# Tuning a nanobody against a DUF2528 family protein

The target, a DUF2528 family protein from Gammaproteobacteria (possibly one domain of it): MEIITEQDAFFLVALSASEESSLIELRWEFEKWDHNSIEVTTIIESLIKDGTILLSEREGESFNDYSVNDSLAIAVTWSKSESWNTILFLTEAGDQRWKSEDWGITTMRAKHLMFSNKGSVTHVQ

The starting nanobody: DVQLVESGGGLVQAGGSLRVSCAASGRRSSHLNMGWFRQAPGKEREFVAAIRWLFGDTYYADSVKGRFTISRDSAKNTVYLQMNSLKPEDTAVYYCAADRKFYIDLVNYPSIYRYWGQGTQVTVSS

This is the structural model for those sequences.
């Protein structure tokens, strides 16, 4: 299982929010990687606290956005979540940041993280 | 939720050019991978072109490579398909499709696209 860096994890959380991934999908994303040396919960909390992401509850076609405090309380459960309806999303500020900021990884690295098959990308160019 | 509206279809002579557009609107519609499919009468819907939101990577069906160009205007939240050197075989209804999720293969599976437009007719006369 490939080891990821802290910067890789920032990118993966932001990507998941841009996709409006559920918490179970976020858990599955990080299960593809060795992140044992990374405090992923702290990264998620940092992005909530700085206004980049929040959580929302999907009910059919509608969404009920959580406050910062409620998002923080729920987000700590991310690594054990079975929820399909609690999603991450980019705030307006997060959308602008995502479009215009460098996440500390190269485009090649970002593409590797996105295009790798779970447990199968080792020697493919 | 996300709504897709195509425009720009019409009648054009073989060898001519046409540009079709797809405007996305609705909740957080600025992070969409977008593509074009087409369907001629009596045929299955087929892939034409796609553009990923992140990095702007583009993909084309072999039948349109070198003639069609997909592009995006992020400020207008709109995707364009510039169709040059048009042939009668390009006659079809062109559908815009979009999805937020990353998929390795945007090409072969219309079912991965959650959002669809109503279609715009492109007719190429000989």
């Amino acid at each position: 299982m490939e080891i990821i860096t802290e910067q890789d994890a920032f990118f993966l959380v932001a990507l998941s929010a841009s996709e409006e991934s559920s918490l179970i999908e976020l858990r599955w994303e990080f299960e593809k990687w060795d992140h044992n040396s990374i405090e992923v919960t702290t990264i998620i909390e940092s992005l909530i606290k700085d206004g980049t992401i929040l959580l929302s509850e999907r009910e059919g076609e509608s969404f009920n956005d959580y406050s910062v405090n409620d998002s923080l309380a729920i987000a700590v459960t991310w690594s054990k979540s079975e929820s399909w309806n609690t999603i991450l999303f980019l705030t307006e500020a997060g959308d602008q940041r995502w479009k215009s900021e460098d996440w500390g990884i190269t485009t090649m690295r970002a593409k590797h993280l996105m295009f790798s098959n779970k447990g199968s990308v080792t020697h493919v160019q | 939720d996300v709504q897709l509206v195509e425009s720009g279809g019409g009648l054009v002579q073989a060898g001519g050019s046409l540009r079709v557009s797809c405007a996305a609107s609705g909740r957080r519609s600025s992070h969409l991978n977008m593509g074009w499919f087409r369907q001629a009468p009596g045929k299955e819907r087929e892939f034409v072109a796609a553009i990923r939101w992140l990095f702007g990577d583009t993909y084309y069906a072999d039948s349109v490579k070198g003639r069609f160009t997909i592009s995006r205007d992020s400020a207008k939240n709109t995707v364009y398909l510039q169709m040059n050197s048009l042939k009668p075989e390009d006659t079809a209804v062109y559908y815009c499709a979009a999805d937020r999720k990353f998929y390795i293969d945007l090409v072969n599976y219309p079912s991965i696209y959650r959002y669809w437009g109503q279609g715009t007719q492109v007719t190429v006369s000989s």

The target's site combines acidic residues (Glu19, Glu20, Glu25, Asp65, Asp95), hydrophobic ones (Phe11, Trp98, Met114, Phe115) and several lysines. Nothing here has been measured: all structures and binding effects are a model's predictions.

Each mutant is built on the best design so far, the current lead, and compared with it. Mutated residues belong to the nanobody, and the residues they touch belong to the target. Numbering is sequential along each chain.

## Gly for Arg28, Lys for Arg52, Val for Ile104

The first mutant has glycine in place of Arg28, lysine in place of Arg52 and valine in place of Ile104. Arg28 salt-bridges Glu20 and touches Phe89; the others meet Phe115.

It is predicted to bind more weakly. Val104 keeps its contact, but Gly28 and Lys52 only graze the target. The lost salt bridge may contribute.

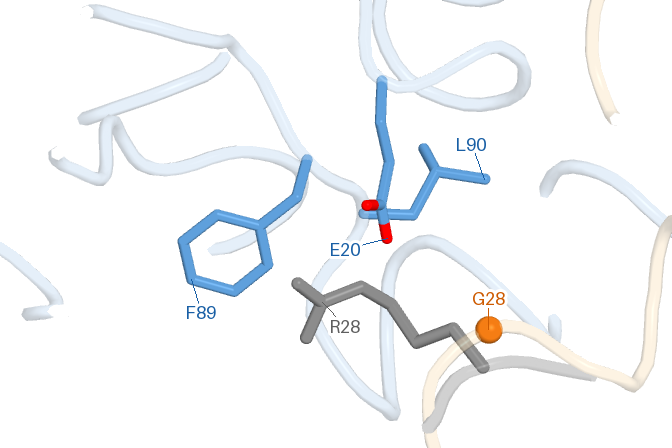
Glycine (orange) in place of Arg28 (gray), with target Glu20, Phe89 and Leu90 (blue). These views use one predicted model apiece and draw its polar contacts as dashes; the description keeps to bonds found in a majority of the models.

## Asn for Arg100, Ile for Phe102, Trp for Ile104

In CDR3, asparagine goes in place of Arg100, isoleucine in place of Phe102 and tryptophan in place of Ile104. Arg100 pairs with Glu20, while both hydrophobic residues rest against Phe115.

Predicted binding is weaker. Ile102 and Trp104 still reach Phe115, but neutral Asn100 loses Glu20, a plausible cost.

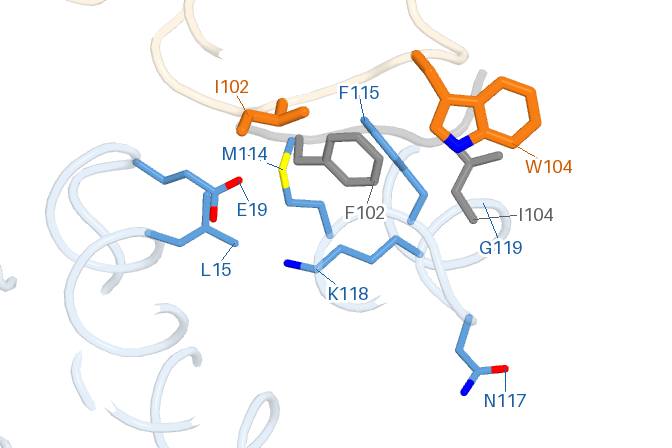
Isoleucine at 102 and tryptophan at 104, with target Glu19, Met114 and Phe115.

## Lys for Arg52, Arg for Lys101

Here lysine stands in place of Arg52, which touches Phe115, and arginine in place of Lys101, which pairs with Glu25.

The mutant is predicted to bind far more weakly. Both charges are preserved, and no reliable pose emerges to explain the drop.

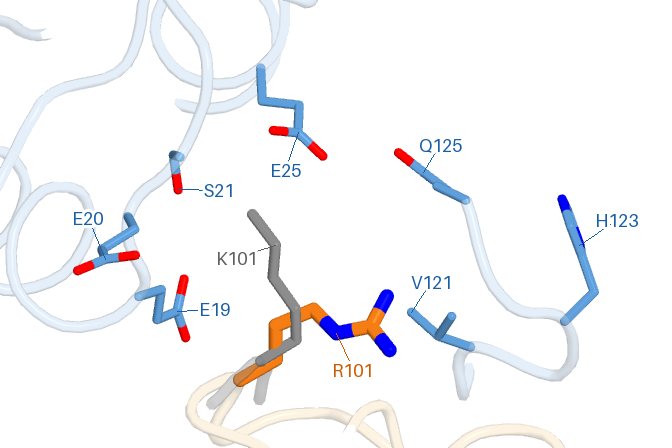
Arginine in place of Lys101, with target Glu19, Ser21 and Glu25.

## His for Ser30, Glu for His31

CDR1 takes histidine in place of Ser30 and glutamate in place of His31. Both original residues hydrogen-bond to Asp95.

Computed binding is far weaker, and the nanobody's placement is uncertain. Glutamate may repel Asp95.

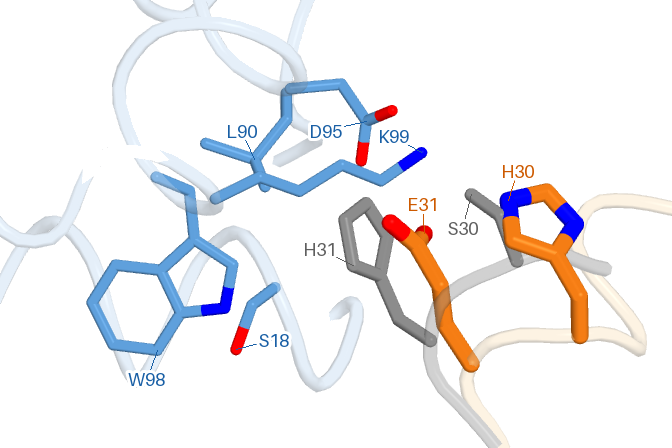
Histidine at 30 and glutamate at 31, with target Asp95, Trp98 and Lys99.

## Lys for Arg52, Tyr for Phe55, Arg for Lys101

Lysine in place of Arg52 and arginine in place of Lys101 return, alongside tyrosine in place of Phe55, whose ring lies against Thr107, Ala110 and Lys111.

This mutant is also predicted to bind far more weakly, with no dependable pose. The pair fares similarly without tyrosine, so its effect is unknown.

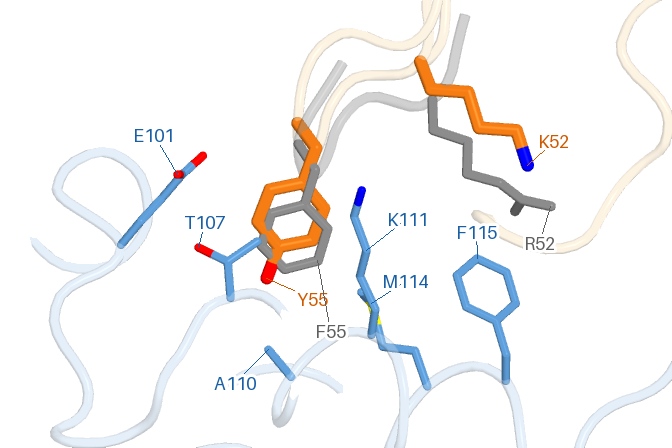
Lysine at 52 and tyrosine at 55, with target Thr107, Lys111 and Phe115.

## Ser for Phe55, Tyr for Lys101

Next come serine in place of Phe55, beside the target's Ala110, and tyrosine in place of Lys101, the partner of Glu25.

The prediction is much weaker binding, without a trustworthy structure. Removing both a packing ring and a salt bridge could account for it.

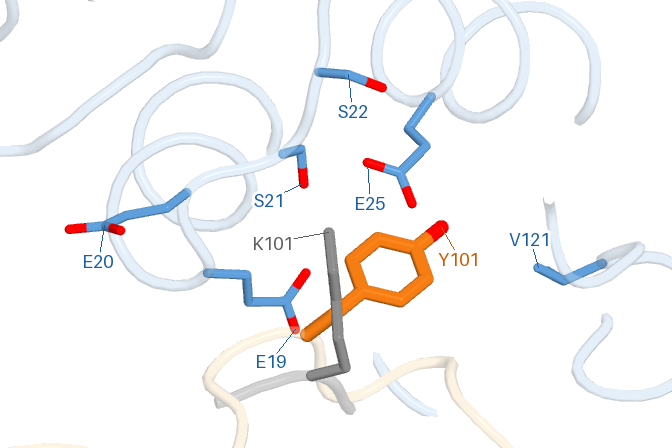
Tyrosine in place of Lys101, with target Glu19, Ser21 and Glu25.

## Asp for Arg52, Gly for Asp105

This mutant puts aspartate in place of Arg52, next to Phe115, and glycine in place of Asp105, which has no lasting contact.

Predicted binding is about unchanged, so the starting design remains the current lead. Neither new residue holds the target. Elsewhere, the nanobody's Lys101 gains a salt bridge to Glu19 while its Ser30 and Phe102 lose contacts, perhaps an even trade.

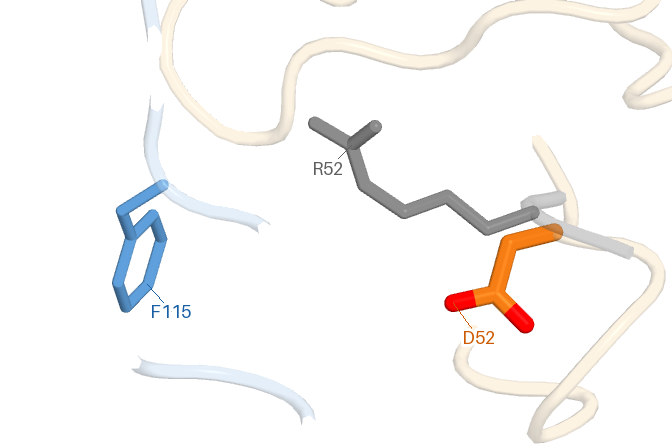
Aspartate in place of Arg52, with target Phe115.

## Met for Phe55, Glu for Arg100

Methionine goes in place of Phe55, which leans on the target's Thr107–Lys111 stretch, and glutamate in place of Arg100, which touches Glu19 and Glu20.

The mutant is predicted to bind far more weakly and cannot be placed reliably. An acid facing two glutamates is one suspect, the missing ring another.

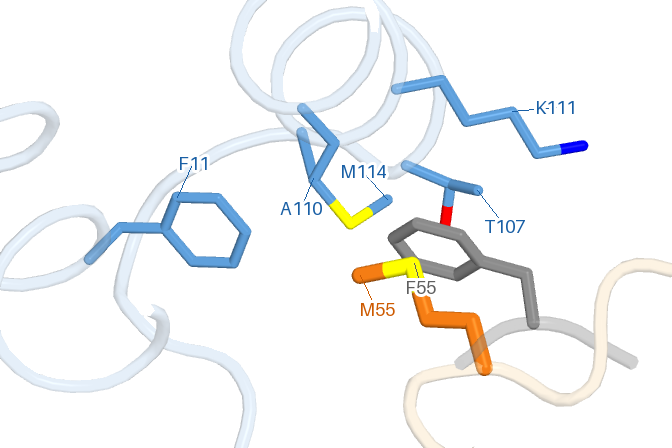
Methionine in place of Phe55, with target Thr107, Ala110 and Lys111.

## Arg for Ser30, Asp for Phe55

Now arginine stands in place of Ser30, a partner of Asp95, and aspartate in place of Phe55, against that same helical stretch.

Modelled binding is far weaker, with no convincing pose. Aspartate is probably a poor substitute for a nonpolar ring.

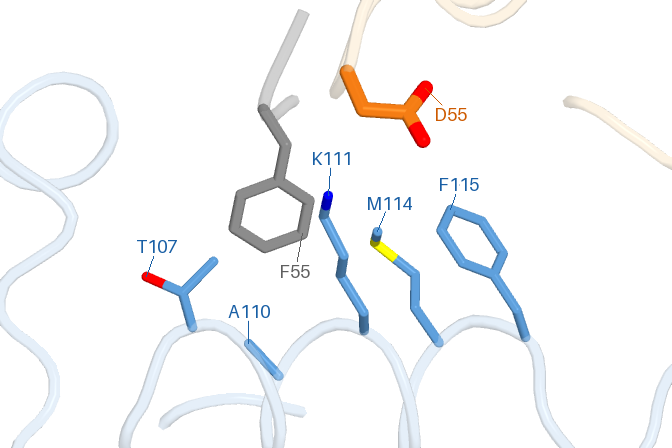
Aspartate in place of Phe55, with target Thr107, Ala110 and Lys111.

## Arg for Ser30, Phe for Arg52

Arginine in place of Ser30, near Asp95, now accompanies phenylalanine in place of Arg52, near Phe115.

This mutant is predicted to bind more tightly and becomes the current lead. Arg30 salt-bridges Glu92 and Asp95, which may outweigh its closeness to the target's Lys99, and Phe52 rests on Phe115. This also points to Asp55 as the previous mutant's problem.

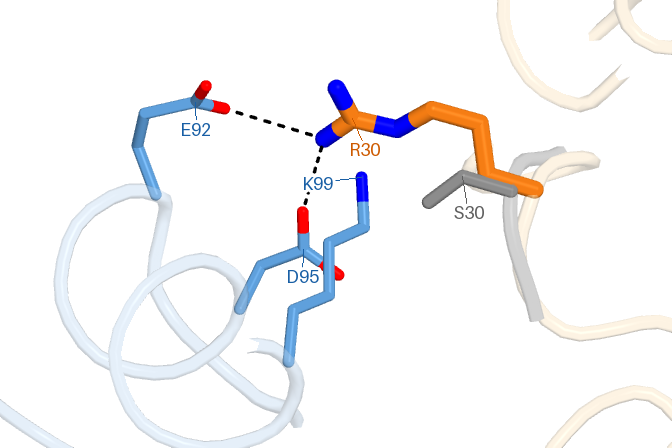
Arginine in place of Ser30, with target Glu92, Asp95 and Lys99.

## Leu for Phe52, Val for Leu54, Leu for Phe55

CDR2 receives leucine in place of both Phe52 and Phe55, and valine in place of Leu54. Together, the originals cover Phe11, Trp98 and the target helix from Thr107 to Phe115.

Predicted binding weakens sharply. Val54 loses Phe11, Leu55 loses Thr107 and Ala110, and the nanobody's Arg30 parts from Glu92. The smaller side chains probably underfill this surface.

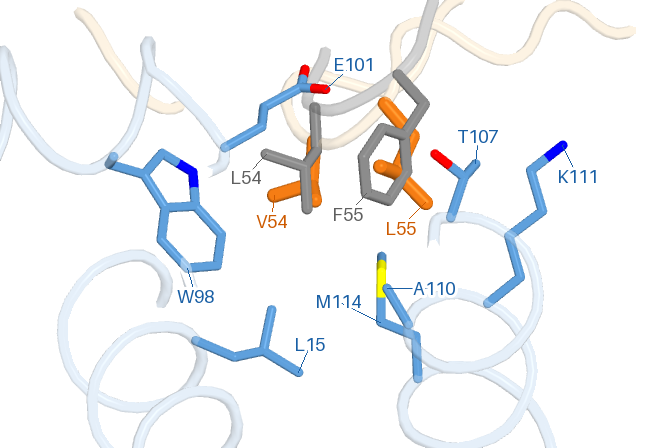
Valine at 54 and leucine at 55, with target Trp98, Lys111 and Met114.

## Tyr for Phe52, Arg for Tyr103

Tyrosine goes in place of Phe52, which contacts Phe115, and arginine in place of Tyr103, which brushes Phe115 and Thr122.

The mutant is predicted to bind about equally well and is not kept. Tyr52 gains Met114 as the nanobody's Leu54 loses it, possibly cancelling out, and Arg103 stays peripheral.

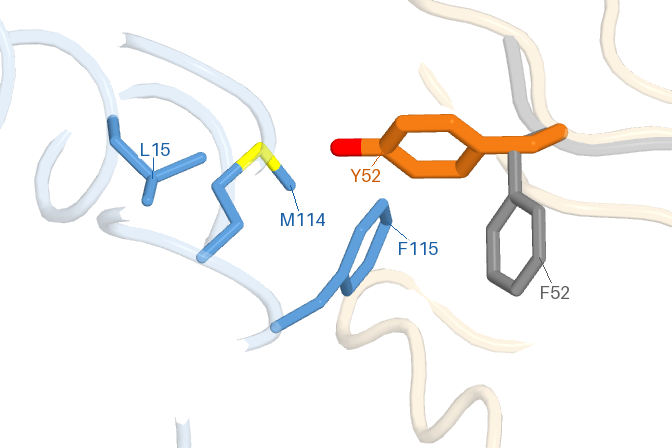
Tyrosine in place of Phe52, with target Leu15, Met114 and Phe115.

## Asp for Phe52, Phe for Leu54, Pro for Ile104

The mutations are aspartate in place of Phe52, phenylalanine in place of Leu54 and proline in place of Ile104. Leu54 meets Phe11, Trp98 and Met114; Phe52 lies on Phe115, which Ile104 now only skims.

Predicted binding is tighter, making this the current lead. Phe54 keeps all three partners, and Pro104 and the nanobody's Phe55 settle against Phe115 as Asp52 largely withdraws. Better hydrophobic packing is plausible, though no single mutation can take the credit.

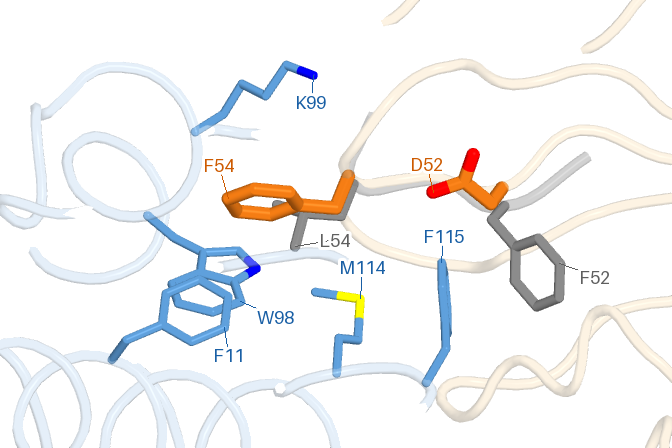
Aspartate at 52 and phenylalanine at 54, with target Phe11, Trp98 and Phe115.

## Val for Phe102, Arg for Pro104

Valine in place of Phe102 and arginine in place of Pro104 alter two neighbors of the target's Phe115.

The result is predicted to bind far more weakly. Both new residues still touch Phe115, and the nanobody's Lys101 even gains polar interactions, so the contacts do not explain the loss.

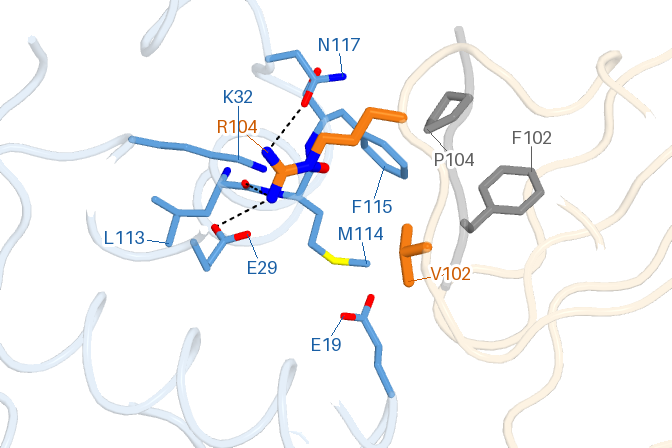
Valine at 102 and arginine at 104, with target Glu19, Met114 and Phe115, the old binder overlaid on the new pose.

## Glu for Trp53, Arg for Lys101

Glutamate goes in place of Trp53, which lies against Trp98 and Lys99, and arginine in place of Lys101, which touches Glu19 and pairs with Glu25.

The mutant is predicted to bind more tightly and takes over as the current lead. Glu53 hydrogen-bonds to Trp98 and salt-bridges Lys99. Arg101 bridges both glutamates and hydrogen-bonds to Ser21, despite the target's nearby Lys118. Charge matching probably helps, but Arg101 also appears in two earlier setbacks with Lys52, so context may matter.

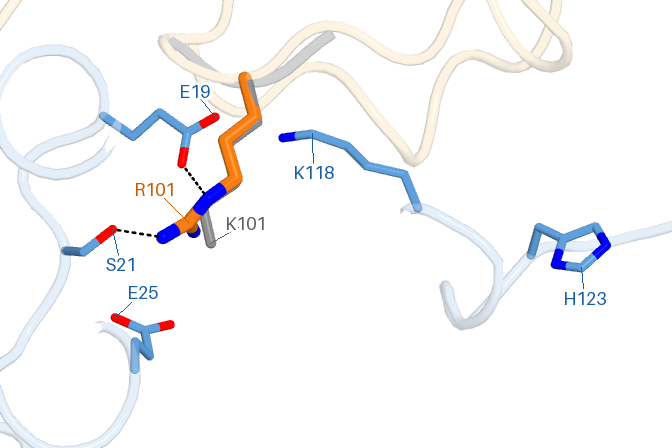
Arginine in place of Lys101, with target Glu19, Ser21, Glu25 and Lys118.

## Phe for His31, Glu for Leu106, Leu for Pro110

This mutant has phenylalanine in place of His31, glutamate in place of Leu106 and leucine in place of Pro110. His31 engages Asp95 and Trp98, Leu106 touches Val121 and His123, and Pro110 has no regular partner.

Computed binding is far weaker. The pose shifts, none of the new residues holds the target, and the nanobody's Glu53 and Arg101 each lose a salt bridge. His31, Leu106 or both may be anchors.

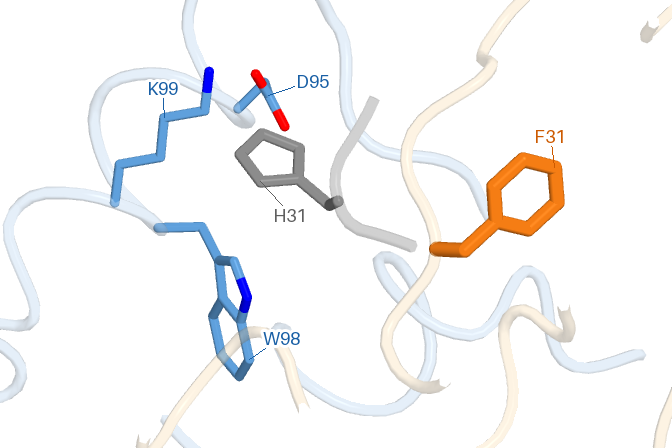
Phenylalanine in place of His31, with target Asp95, Trp98 and Lys99.

## Glu for Asp57 and Leu106

Glutamate stands in place of both Asp57, which pairs with Lys111, and Leu106, beside Val121 and His123.

The mutant is predicted to bind more weakly. Glu57 preserves the salt bridge, while Glu106 touches Ser120 and hydrogen-bonds to the Val121 backbone, which may not repay the loss of leucine's packing.

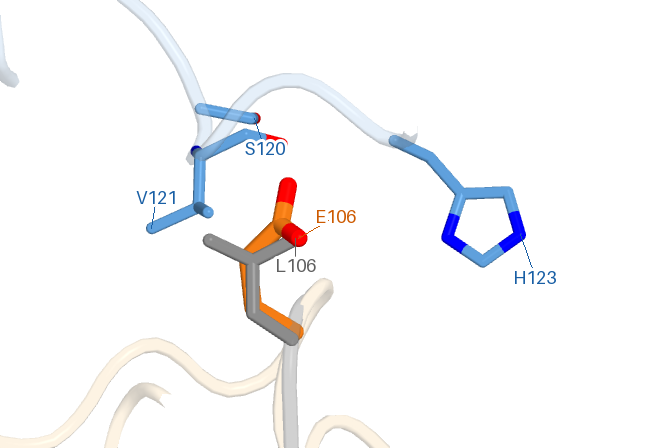
Glutamate in place of Leu106, with target Ser120, Val121 and His123.

## Lys for Arg101, Arg for Leu106

Lysine returns in place of Arg101, the partner of Glu19, Ser21 and Glu25, with arginine in place of Leu106, which rests on Val121 and His123.

Predicted binding weakens. Lys101 keeps Glu25 but lacks the Glu19 salt bridge and Ser21 hydrogen bond, and Arg106 only grazes the target loop. Either loss could be responsible.

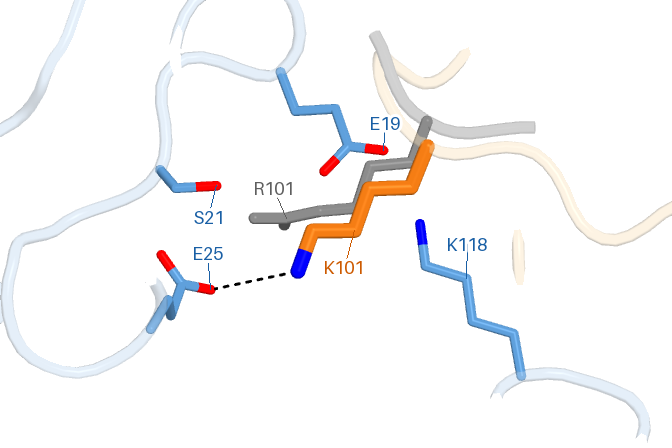
Lysine in place of Arg101, with target Glu19, Ser21 and Glu25.

## What this target wants

The best design carries the new residues Arg30, Asp52, Glu53, Phe54, Arg101 and Pro104. It is predicted to bind far more tightly than the start, with moderate confidence in the modelled interface.

Its sequence: DVQLVESGGGLVQAGGSLRVSCAASGRRSRHLNMGWFRQAPGKEREFVAAIDEFFGDTYYADSVKGRFTISRDSAKNTVYLQMNSLKPEDTAVYYCAADRRFYPDLVNYPSIYRYWGQGTQVTVSS

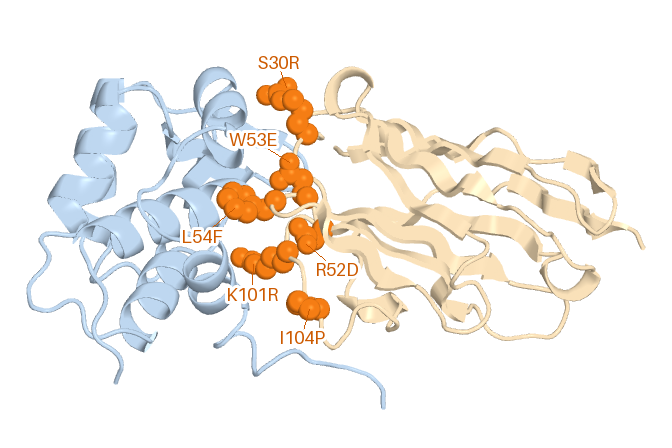
The final complex, with the target pale blue, the nanobody pale orange and mutated side chains as orange spheres.

The predictions favor large hydrophobic side chains in CDR2: nanobody Phe54 against target Phe11, Trp98 and Met114, and Phe55 along the helix from Thr107 to Phe115. In CDR3, Phe102 and Pro104 cover target Phe115, while Leu106 meets Val121 and His123.

Around that core, they favor matched charges. Nanobody arginines at 27, 28, 30, 100 and 101 face the target's acids, His31 hydrogen-bonds to target Asp95, and acids at 53 and 57 meet target Lys99 and Lys111.

Nanobody position 52 looks tolerant, although every mutant with lysine or leucine there is predicted to bind more weakly. The predictions argue against shrinking 54 or 102, replacing His31 or Phe55, removing the positive charge at 28 or 100, and adding a charge at 106. Because the mutations always come in groups, each of these preferences is an inference.